User: The target is the bacterial ATP-dependent RNA helicase RhlB.

Target sequence: MSKTHLTEQKFSDFALHPKVVEALDTKGFQYCTPIQALALPFTLSGRDVAGQAQTGTGKTMAFLTSTFHHLLSHPAAEGRQVNQPRALILAPTRELAVQIHADAEPLTASTGLKLGLAYGGDGYDKQLKVLEQGVDILVATTGRLIDYAKQNHVNLGAIQVMVLDEADRMFDLGFIKDIRWLFRRMPPATQRLSMLFSATLSYRVRELAFEHMNSAEYVEVEPEQKTGHRIQEELFYPSNEEKMRLVADPAGRRVARSRHYFRQHQAPL

Starting binder: MDSEVREMARAYIKENGFEPKDPRDFETRVKFLRYFIAKGASPEELAQLAKIQIEYLKEEQEYREEQRRRR

The predicted pose of the binder on its target:
Amino acid sequence: MSKTHLTEQKFSDFALHPKVVEALDTKGFQYCTPIQALALPFTLSGRDVAGQAQTGTGKTMAFLTSTFHHLLSHPAAEGRQVNQPRALILAPTRELAVQIHADAEPLTASTGLKLGLAYGGDGYDKQLKVLEQGVDILVATTGRLIDYAKQNHVNLGAIQVMVLDEADRMFDLGFIKDIRWLFRRMPPATQRLSMLFSATLSYRVRELAFEHMNSAEYVEVEPEQKTGHRIQEELFYPSNEEKMRLVADPAGRRVARSRHYFRQHQAPL
Amino acid sequence: MDSEVREMARAYIKENGFEPKDPRDFETRVKFLRYFIAKGASPEELAQLAKIQIEYLKEEQEYREEQRRRR
């Protein structure tokens, strides 16, 4: 019996597209992790989310479920061309992009949505050949994607879903200018679903979310410590930025939600 | 009402030495401050966020000027 970090919230409790339900059932996903339970009510309603979550929290399945559901529930842009993906998922490293793509593959069989992958270091022509056939969801690192976009191998003008994964790492790796370059080539934030996940919601991450997302809902899942008694929450906090503690919890509460109207998960206090 | 947020926005522009060329950049700063105030940001947090936003807007102005020179 699994004792991993699952809630009592089932995926079946949401109004997910039937083909997404089929894919989740096939892979045995029944219960949500905390970040999935917090984020899905917003993203499945078409509302942007900025989530504070660590590795191993299920954040990847949160944004993949949201992405597949959104694309199946909304038609592609009229006049969409073969080089125009409908969703872009940005990752800070090749390794994470490859992992996200692998995690997304089980969702393709029932949904019929096509995946692409773009990262640097190798595989330029191989990755390009897949994109030329047309993809719905592109998982990418910034450098290779910008190269393809500058050469018109990919065009971001039809993006309906945008995911920025591990945003704090993208700042640390110096990719912020690349990210803003890419955002300038997408539809305005009011015309797409945008999701951001970061280990910390630093001032820089919050500013990025303001500029490029549509009034994002902020959700937090605190990192769990190893078993034993809890020693001050900060002793092993992996996103230990002093600014982040002040900004992420300005009222001493753990909830960063902006709206009282989402009755499932939020109280304004 | 609204005038306190606008005075705050003007003060941050002056403090950080930014002269917006697009009048809409000032309105964006007002919206930015309102947004984070509604989320419960302290005055210290607002000052740090405003500094970061102004650095972004400076970079945006430089980008637009560079694009014009390339054409």
């Amino acid at each position: 019996m699994s004792k991993t970090h699952l809630t009592e919230q089932k995926f079946s409790d949401f109004a997910l597209h039937p083909k997404v339900v089929e894919a989740l059932d096939t892979k045995g996903f029944q219960y949500c992790t905390p970040i999935q339970a917090l984020a899905l009510p917003f993203t499945l309603s078409g509302r942007d989310v900025a989530g504070q979550a660590q590795t191993g929290t299920g954040k990847t399945m949160a944004f993949l479920t949201s992405t597949f559901h959104h694309l199946l529930s909304h038609p592609a842009a009229e006049g969409r061309q073969v080089n125009q993906p409908r969703a872009l998922i940005l990752a800070p490293t090749r390794e994470l992009a490859v992992q996200i793509h692998a995690d997304a593959e089980p969702l393709t069989a029932s949904t019929g949505l096509k995946l692409g992958l773009a990262y640097g270091g190798d595989g330029y022509d191989k990755q390009l050949k897949v994109l030329e056939q047309g993809v719905d969801i592109l998982v990418a690192t910034t450098g290779r994607l910008i190269d393809y976009a500058k050469q018109n191998h990919v065009n971001l003008g039809a993006i309906q879903v945008m995911v920025l994964d591990e945003a704090d790492r993208m700042f640390d790796l110096g990719f912020i200018k690349d990210i803003r370059w890419l955002f300038r080539r997408m539809p305005p934030a009011t015309q797409r679903l945008s999701m951001l996940f970061s280990a910390t919601l630093s001032y820089r991450v919050r500013e990025l979310a303001f500029e490029h997302m549509n009034s994002a809902e902020y959700v937090e899942v605190e990192p769990e410590q190893k078993t034993g008694h809890r020693i001050q929450e900060e002793l092993f906090y992996p996103s230990n930025e002093e600014k982040m503690r002040l900004v992420a919890d300005p009222a001493g509460r753990r909830v960063a939600r902006s709206r009282h109207y989402f009755r499932q998960h939020q109280a304004p206090l | 009402m609204d005038s306190e947020v606008r005075e705050m926005a003007r003060a941050y522009i002056k403090e950080n030495g930014f002269e917006p060329k697009d009048p809409r950049d000032f309105e964006t700063r007002v919206k930015f401050l309102r947004y984070f105030i509604a989320k419960g940001a302290s005055p210290e947090e607002l000052a740090q966020l405003a500094k970061i936003q102004i650095e972004y807007l400076k970079e945006e102005q430089e980008y637009r000027e560079e694009q014009r020179r390339r054409r």

Expert: All structures and binding effects here are computed predictions, not experimental measurements.

User: Say whether the binder mutation K39V raises binding.

Expert: It doesn't; predicted binding falls sharply. Lys39, on the binder's second helix, rests against target Tyr218, and the mutant has no reliable docking position. Valine, short and beta-branched, may lack the reach and suit the helix poorly.

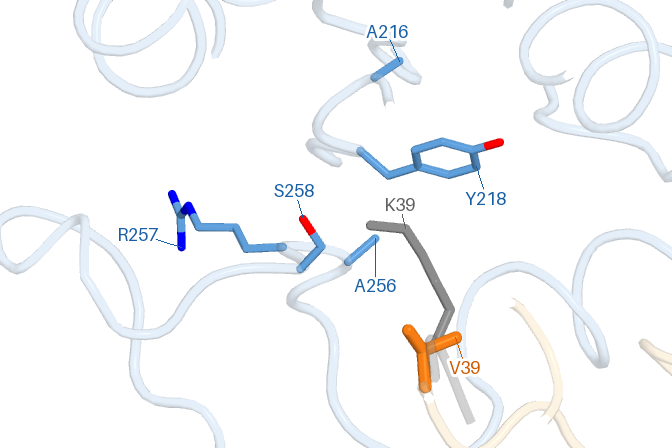
K39V on the earlier pose near target Ala216 and Tyr218, with the old side chain gray, the new one orange and target residues blue. These views use one predicted model apiece and draw its polar contacts as dashes; only those that persist from model to model count as bonds in the text.

User: Tell me whether K39H leaves binding better or worse than the incumbent's.

Expert: Neither; predicted binding looks about equal. The binder repositions, and His39 grazes target Arg259 and Phe262 instead of Tyr218. That particular lysine contact seems dispensable, but the starting design remains the incumbent.

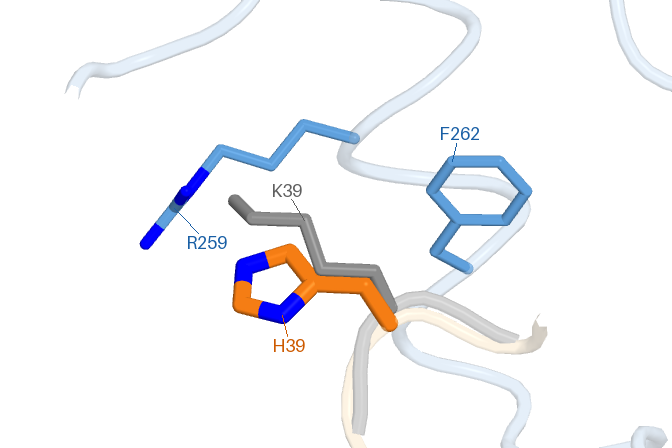
K39H near target Arg259 and Phe262, with the old binder laid onto the new pose.

User: Does K39T with Q53I improve binding?

Expert: No, the pair makes predicted binding far worse, leaving placement uncertain. Threonine is beta-branched like valine, while isoleucine cannot make the hydrogen bond from Gln53, on the binder's third helix, to target Glu211. Either mutation could be responsible.

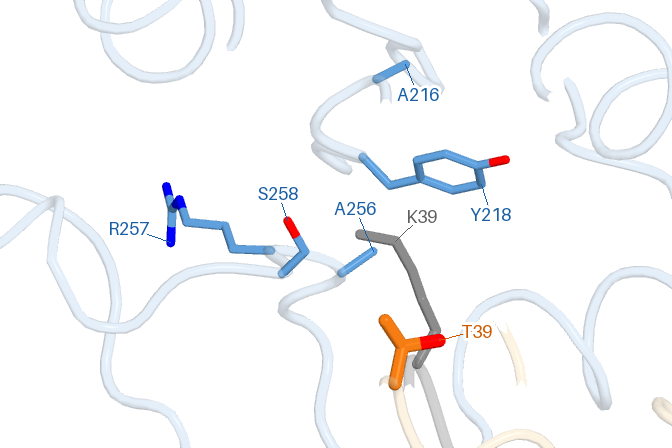
K39T on the earlier pose near target Ala216 and Tyr218.

User: Would Y56W disrupt binding?

Expert: Yes, severely, the prediction says. Tyr56, on the binder's third helix, lies against target Arg180, Glu207 and Glu211. The mutant finds no dependable fit, perhaps because tryptophan's double ring is too bulky there.

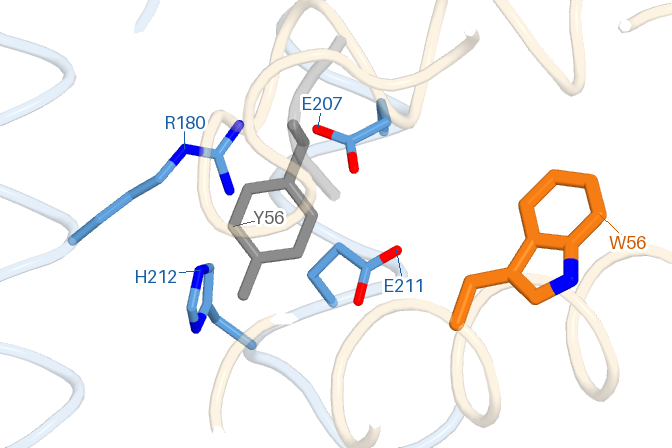
Y56W on the earlier pose near target Arg180, Glu207 and Glu211.

User: Does F36E render the binder less effective?

Expert: Yes, it is predicted to bind less well, with no clear docking arrangement. Phe36, on the binder's second helix, contacts target Arg206 and Phe210. Glutamate might pair with the arginine, but probably cannot replace a nonpolar ring beside Phe210.

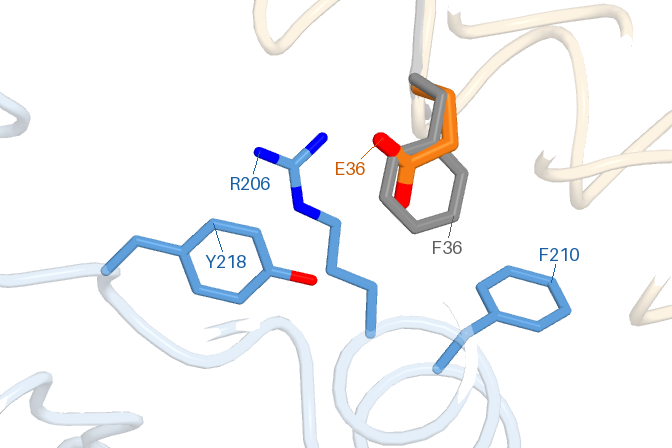
F36E near target Arg206, Phe210 and Tyr218.

User: Predict the consequence of K31Q with Y56F for target engagement.

Expert: Probably no change, so the incumbent stays. Binder position 31, on the second helix, only brushes target Phe210 as either residue, and Phe56 keeps tyrosine's neighbors. The binder moves, and its Glu55 gains a salt bridge to target Arg204. The tyrosine hydroxyl looks unnecessary, though the two mutations could offset each other.

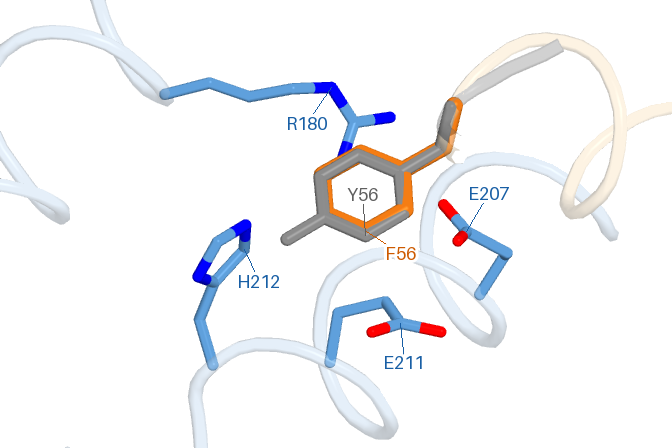
Y56F near target Arg180, Glu207 and Glu211, with the old binder laid onto the new pose.

User: Say whether F32L raises binding.

Expert: It doesn't; it greatly lowers predicted binding. Phe32, on the binder's second helix, sits against target Glu207 and Phe210, and the mutant cannot be placed with confidence. Leucine is still hydrophobic, so the ring's size and flat face probably matter.

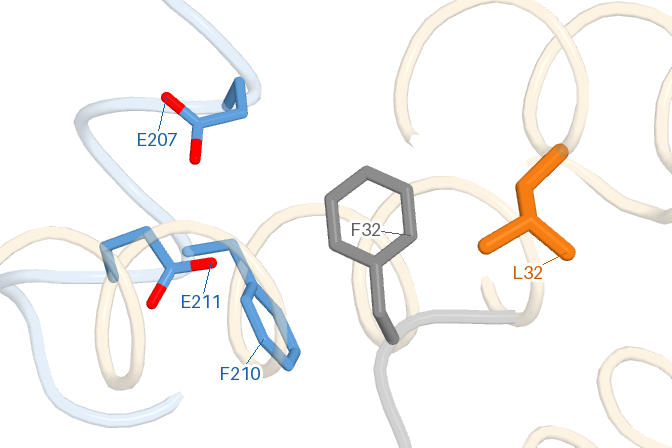
F32L on the earlier pose near target Glu207 and Phe210.

User: Tell me whether I52V leaves binding better or worse.

Expert: Better in the prediction, and this mutant becomes the incumbent. Val52, on the binder's third helix, touches target Tyr203, Arg204 and Glu207, just as isoleucine does, so the contacts don't explain the gain. The binder settles differently, and being one carbon smaller may ease the fit.

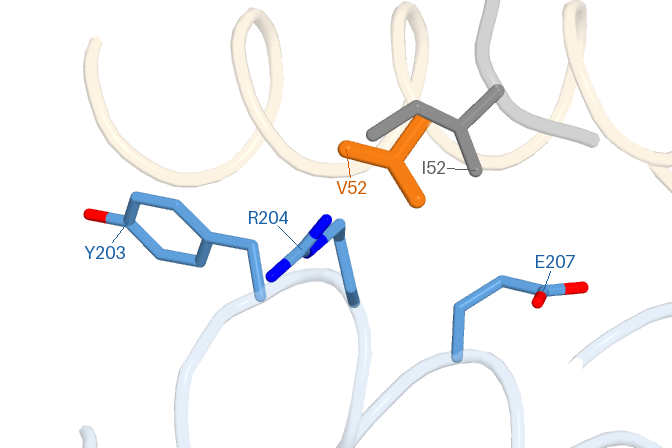
I52V near target Tyr203, Arg204 and Glu207.

User: Does Q53H improve binding?

Expert: No, predicted binding is much worse, and docking becomes uncertain. In the incumbent, binder Gln53 leans on target Glu207. Histidine is also polar, but its rigid ring may not fit where a flexible glutamine does.

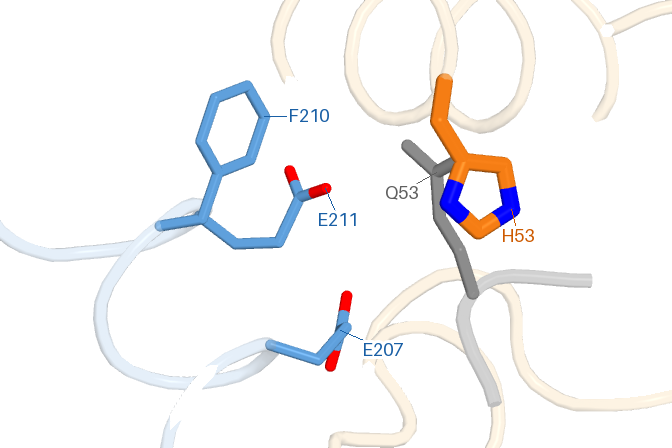
Q53H on the earlier pose near target Glu207 and Glu211.

User: Would E59Y disrupt binding?

Expert: Yes, the modelled disruption is large, and no trustworthy pose emerges. Glu59, on the binder's third helix, only skims target Lys177. Even so, trading its negative charge for a bulky ring may sit badly with this positively charged patch.

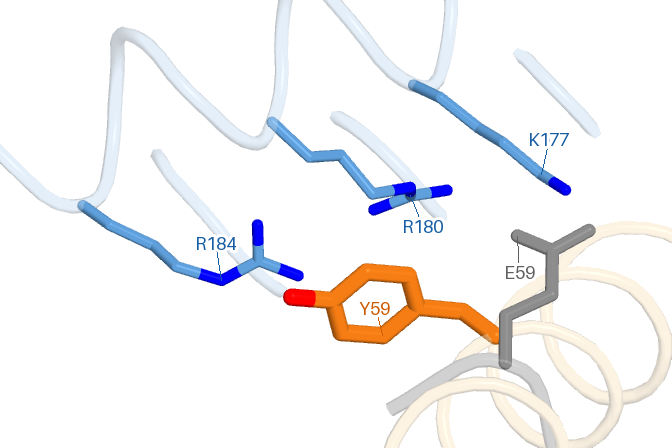
E59Y on the earlier pose near target Lys177, Arg180 and Arg184.

User: Does E45S render the binder less effective?

Expert: Yes, far less effective by prediction, with its placement unresolved. Glu45, early in the binder's third helix, lies against target Tyr203. Serine gives up both length and charge, and either loss could matter.

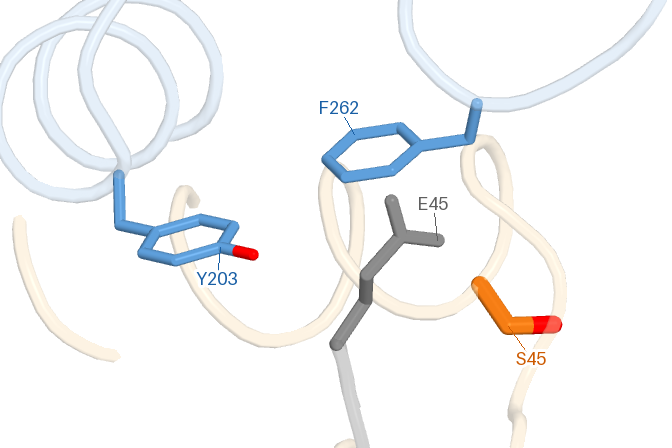
E45S on the earlier pose near target Tyr203 and Phe262.

User: Predict the consequence of Y56F with E59D.

Expert: Probably stronger engagement, and both mutations join I52V in the incumbent. Binder Phe56 retains target Arg180, Glu207 and Glu211. Where Glu59 hardly reaches target Lys177, Asp59 forms salt bridges with it and Arg180. As the binder adjusts, its Gln53 regains the hydrogen bond to Glu211 and its Glu62 pairs with Lys177. Better charge pairing is a plausible cause, but this mutant cannot divide the credit.

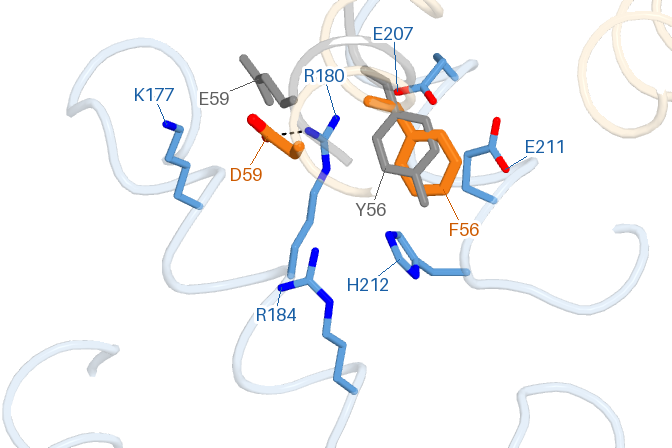
Y56F and E59D near target Lys177, Arg180, Glu207 and Glu211.

User: Say whether F32L with V52L raises binding.

Expert: It doesn't; computed binding drops steeply, with no convincing pose. The binder loses Phe32's ring against target Glu207 and Phe210, and gains bulk beside Tyr203 and Arg204. F32L alone is already very damaging in the predictions, so this says little about Leu52.

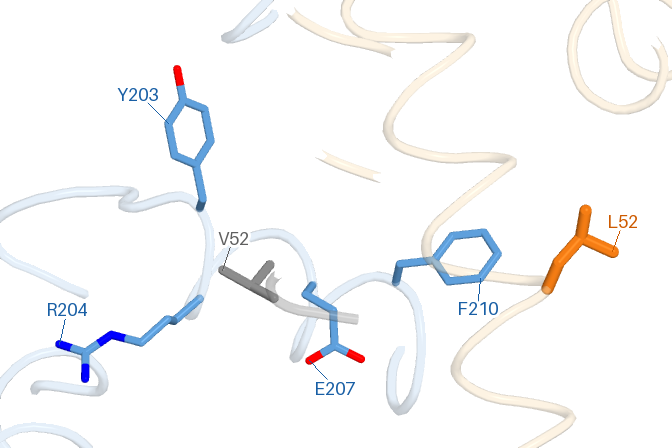
V52L on the earlier pose near target Tyr203, Arg204 and Glu207.

User: Tell me whether A41F with E45M leaves binding better or worse.

Expert: Much worse, as modelled. Ala41, in a binder loop, has no lasting target contact, whereas Phe41 reaches target Arg206 and Met244. Met45 still meets target Tyr203. The added contacts don't explain the decline; the new ring may push the binder into a poorer position, or Glu45's charge may be missed.

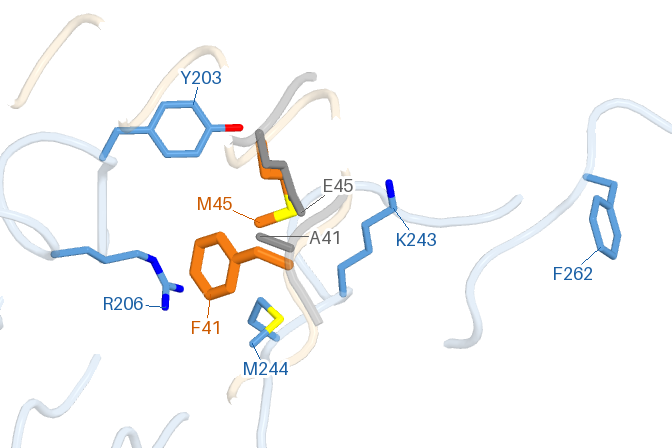
A41F and E45M near target Tyr203, Arg206 and Met244.

User: Does T28H improve binding?

Expert: Yes, predicted binding improves, and the incumbent takes on His28. Thr28, on the binder's second helix, makes only glancing contact with target Phe210 and Glu211, while the longer histidine hydrogen-bonds to Glu211. That bond apparently outweighs what the repositioned binder gives up: Phe56's contact with target Glu207 and Asp59's packing against Lys177.

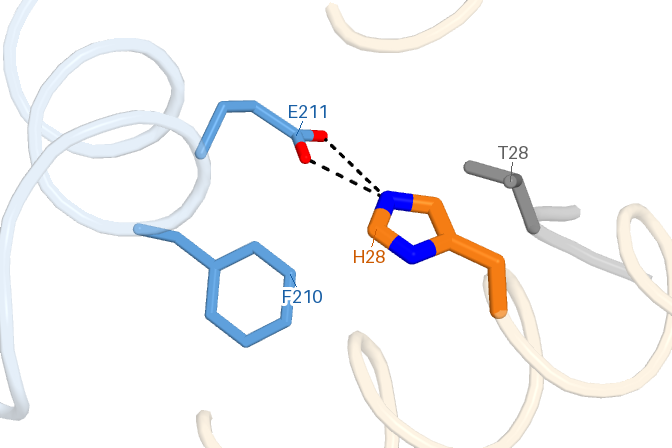
T28H near target Phe210 and Glu211.

User: Would F56Y disrupt binding?

Expert: Yes, predicted binding weakens, so Phe56 stays. Tyrosine keeps target Arg180 and Glu211 and adds Glu207, but the binder moves, losing Gln53's hydrogen bond to Glu211 and Asp59's salt bridge to Arg180. The hydroxyl seems to unsettle these neighboring polar contacts, which supports phenylalanine in this background.

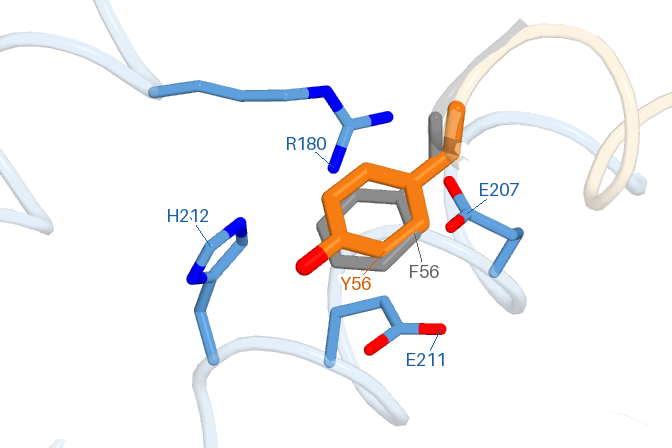
F56Y near target Arg180, Glu207 and Glu211.

User: Which design is best overall?

Expert: The one carrying T28H, I52V, Y56F and E59D. It is predicted to bind far better than the starting design, with a confidently modelled interface.

Final binder: MDSEVREMARAYIKENGFEPKDPRDFEHRVKFLRYFIAKGASPEELAQLAKVQIEFLKDEQEYREEQRRRR

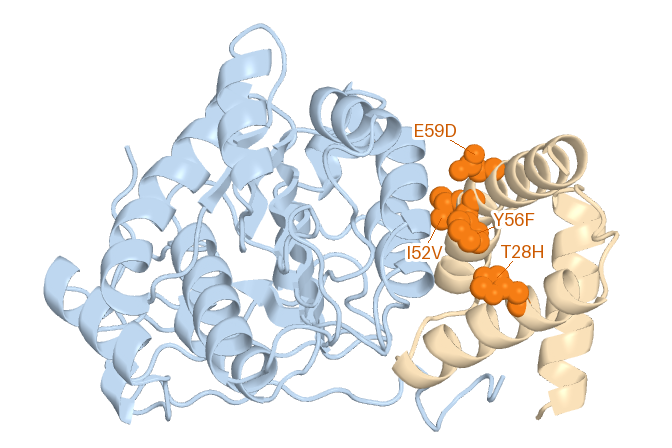
The final complex, with the target pale blue, the binder pale orange and the side chains that differ from the start as orange spheres.

User: What does this target want from a binder?

Expert: The predictions favor aromatic rings on the binder's second helix around target Phe210, where Phe32 and Phe36 both resist the replacements tried and Tyr35 also makes contact. On the third helix, binder Glu45, Gln48, Leu49 and Val52 surround target Tyr203. Position 52 does better with valine than isoleucine, and position 45 is safest as glutamate.

The predictions also favor hydrogen-bond donors for target Glu211, supplied by binder His28 and Gln53, with phenylalanine alongside at 56. Acidic side chains suit the target's basic patch: binder Asp59 pairs with Arg180, Glu60 with Arg184 and Glu62 with Lys177. Binder Lys39 ends up hydrogen-bonded to the backbone of target Ala216, although histidine is tolerated at 39 in the starting design.

The binder changes to avoid, on these predictions, are losing the ring at 32 or 36, valine at 39, serine at 45, histidine at 53, tryptophan at 56 and tyrosine at 59. Extra contacts are no guarantee of better predicted binding, especially when they displace neighboring hydrogen bonds and salt bridges.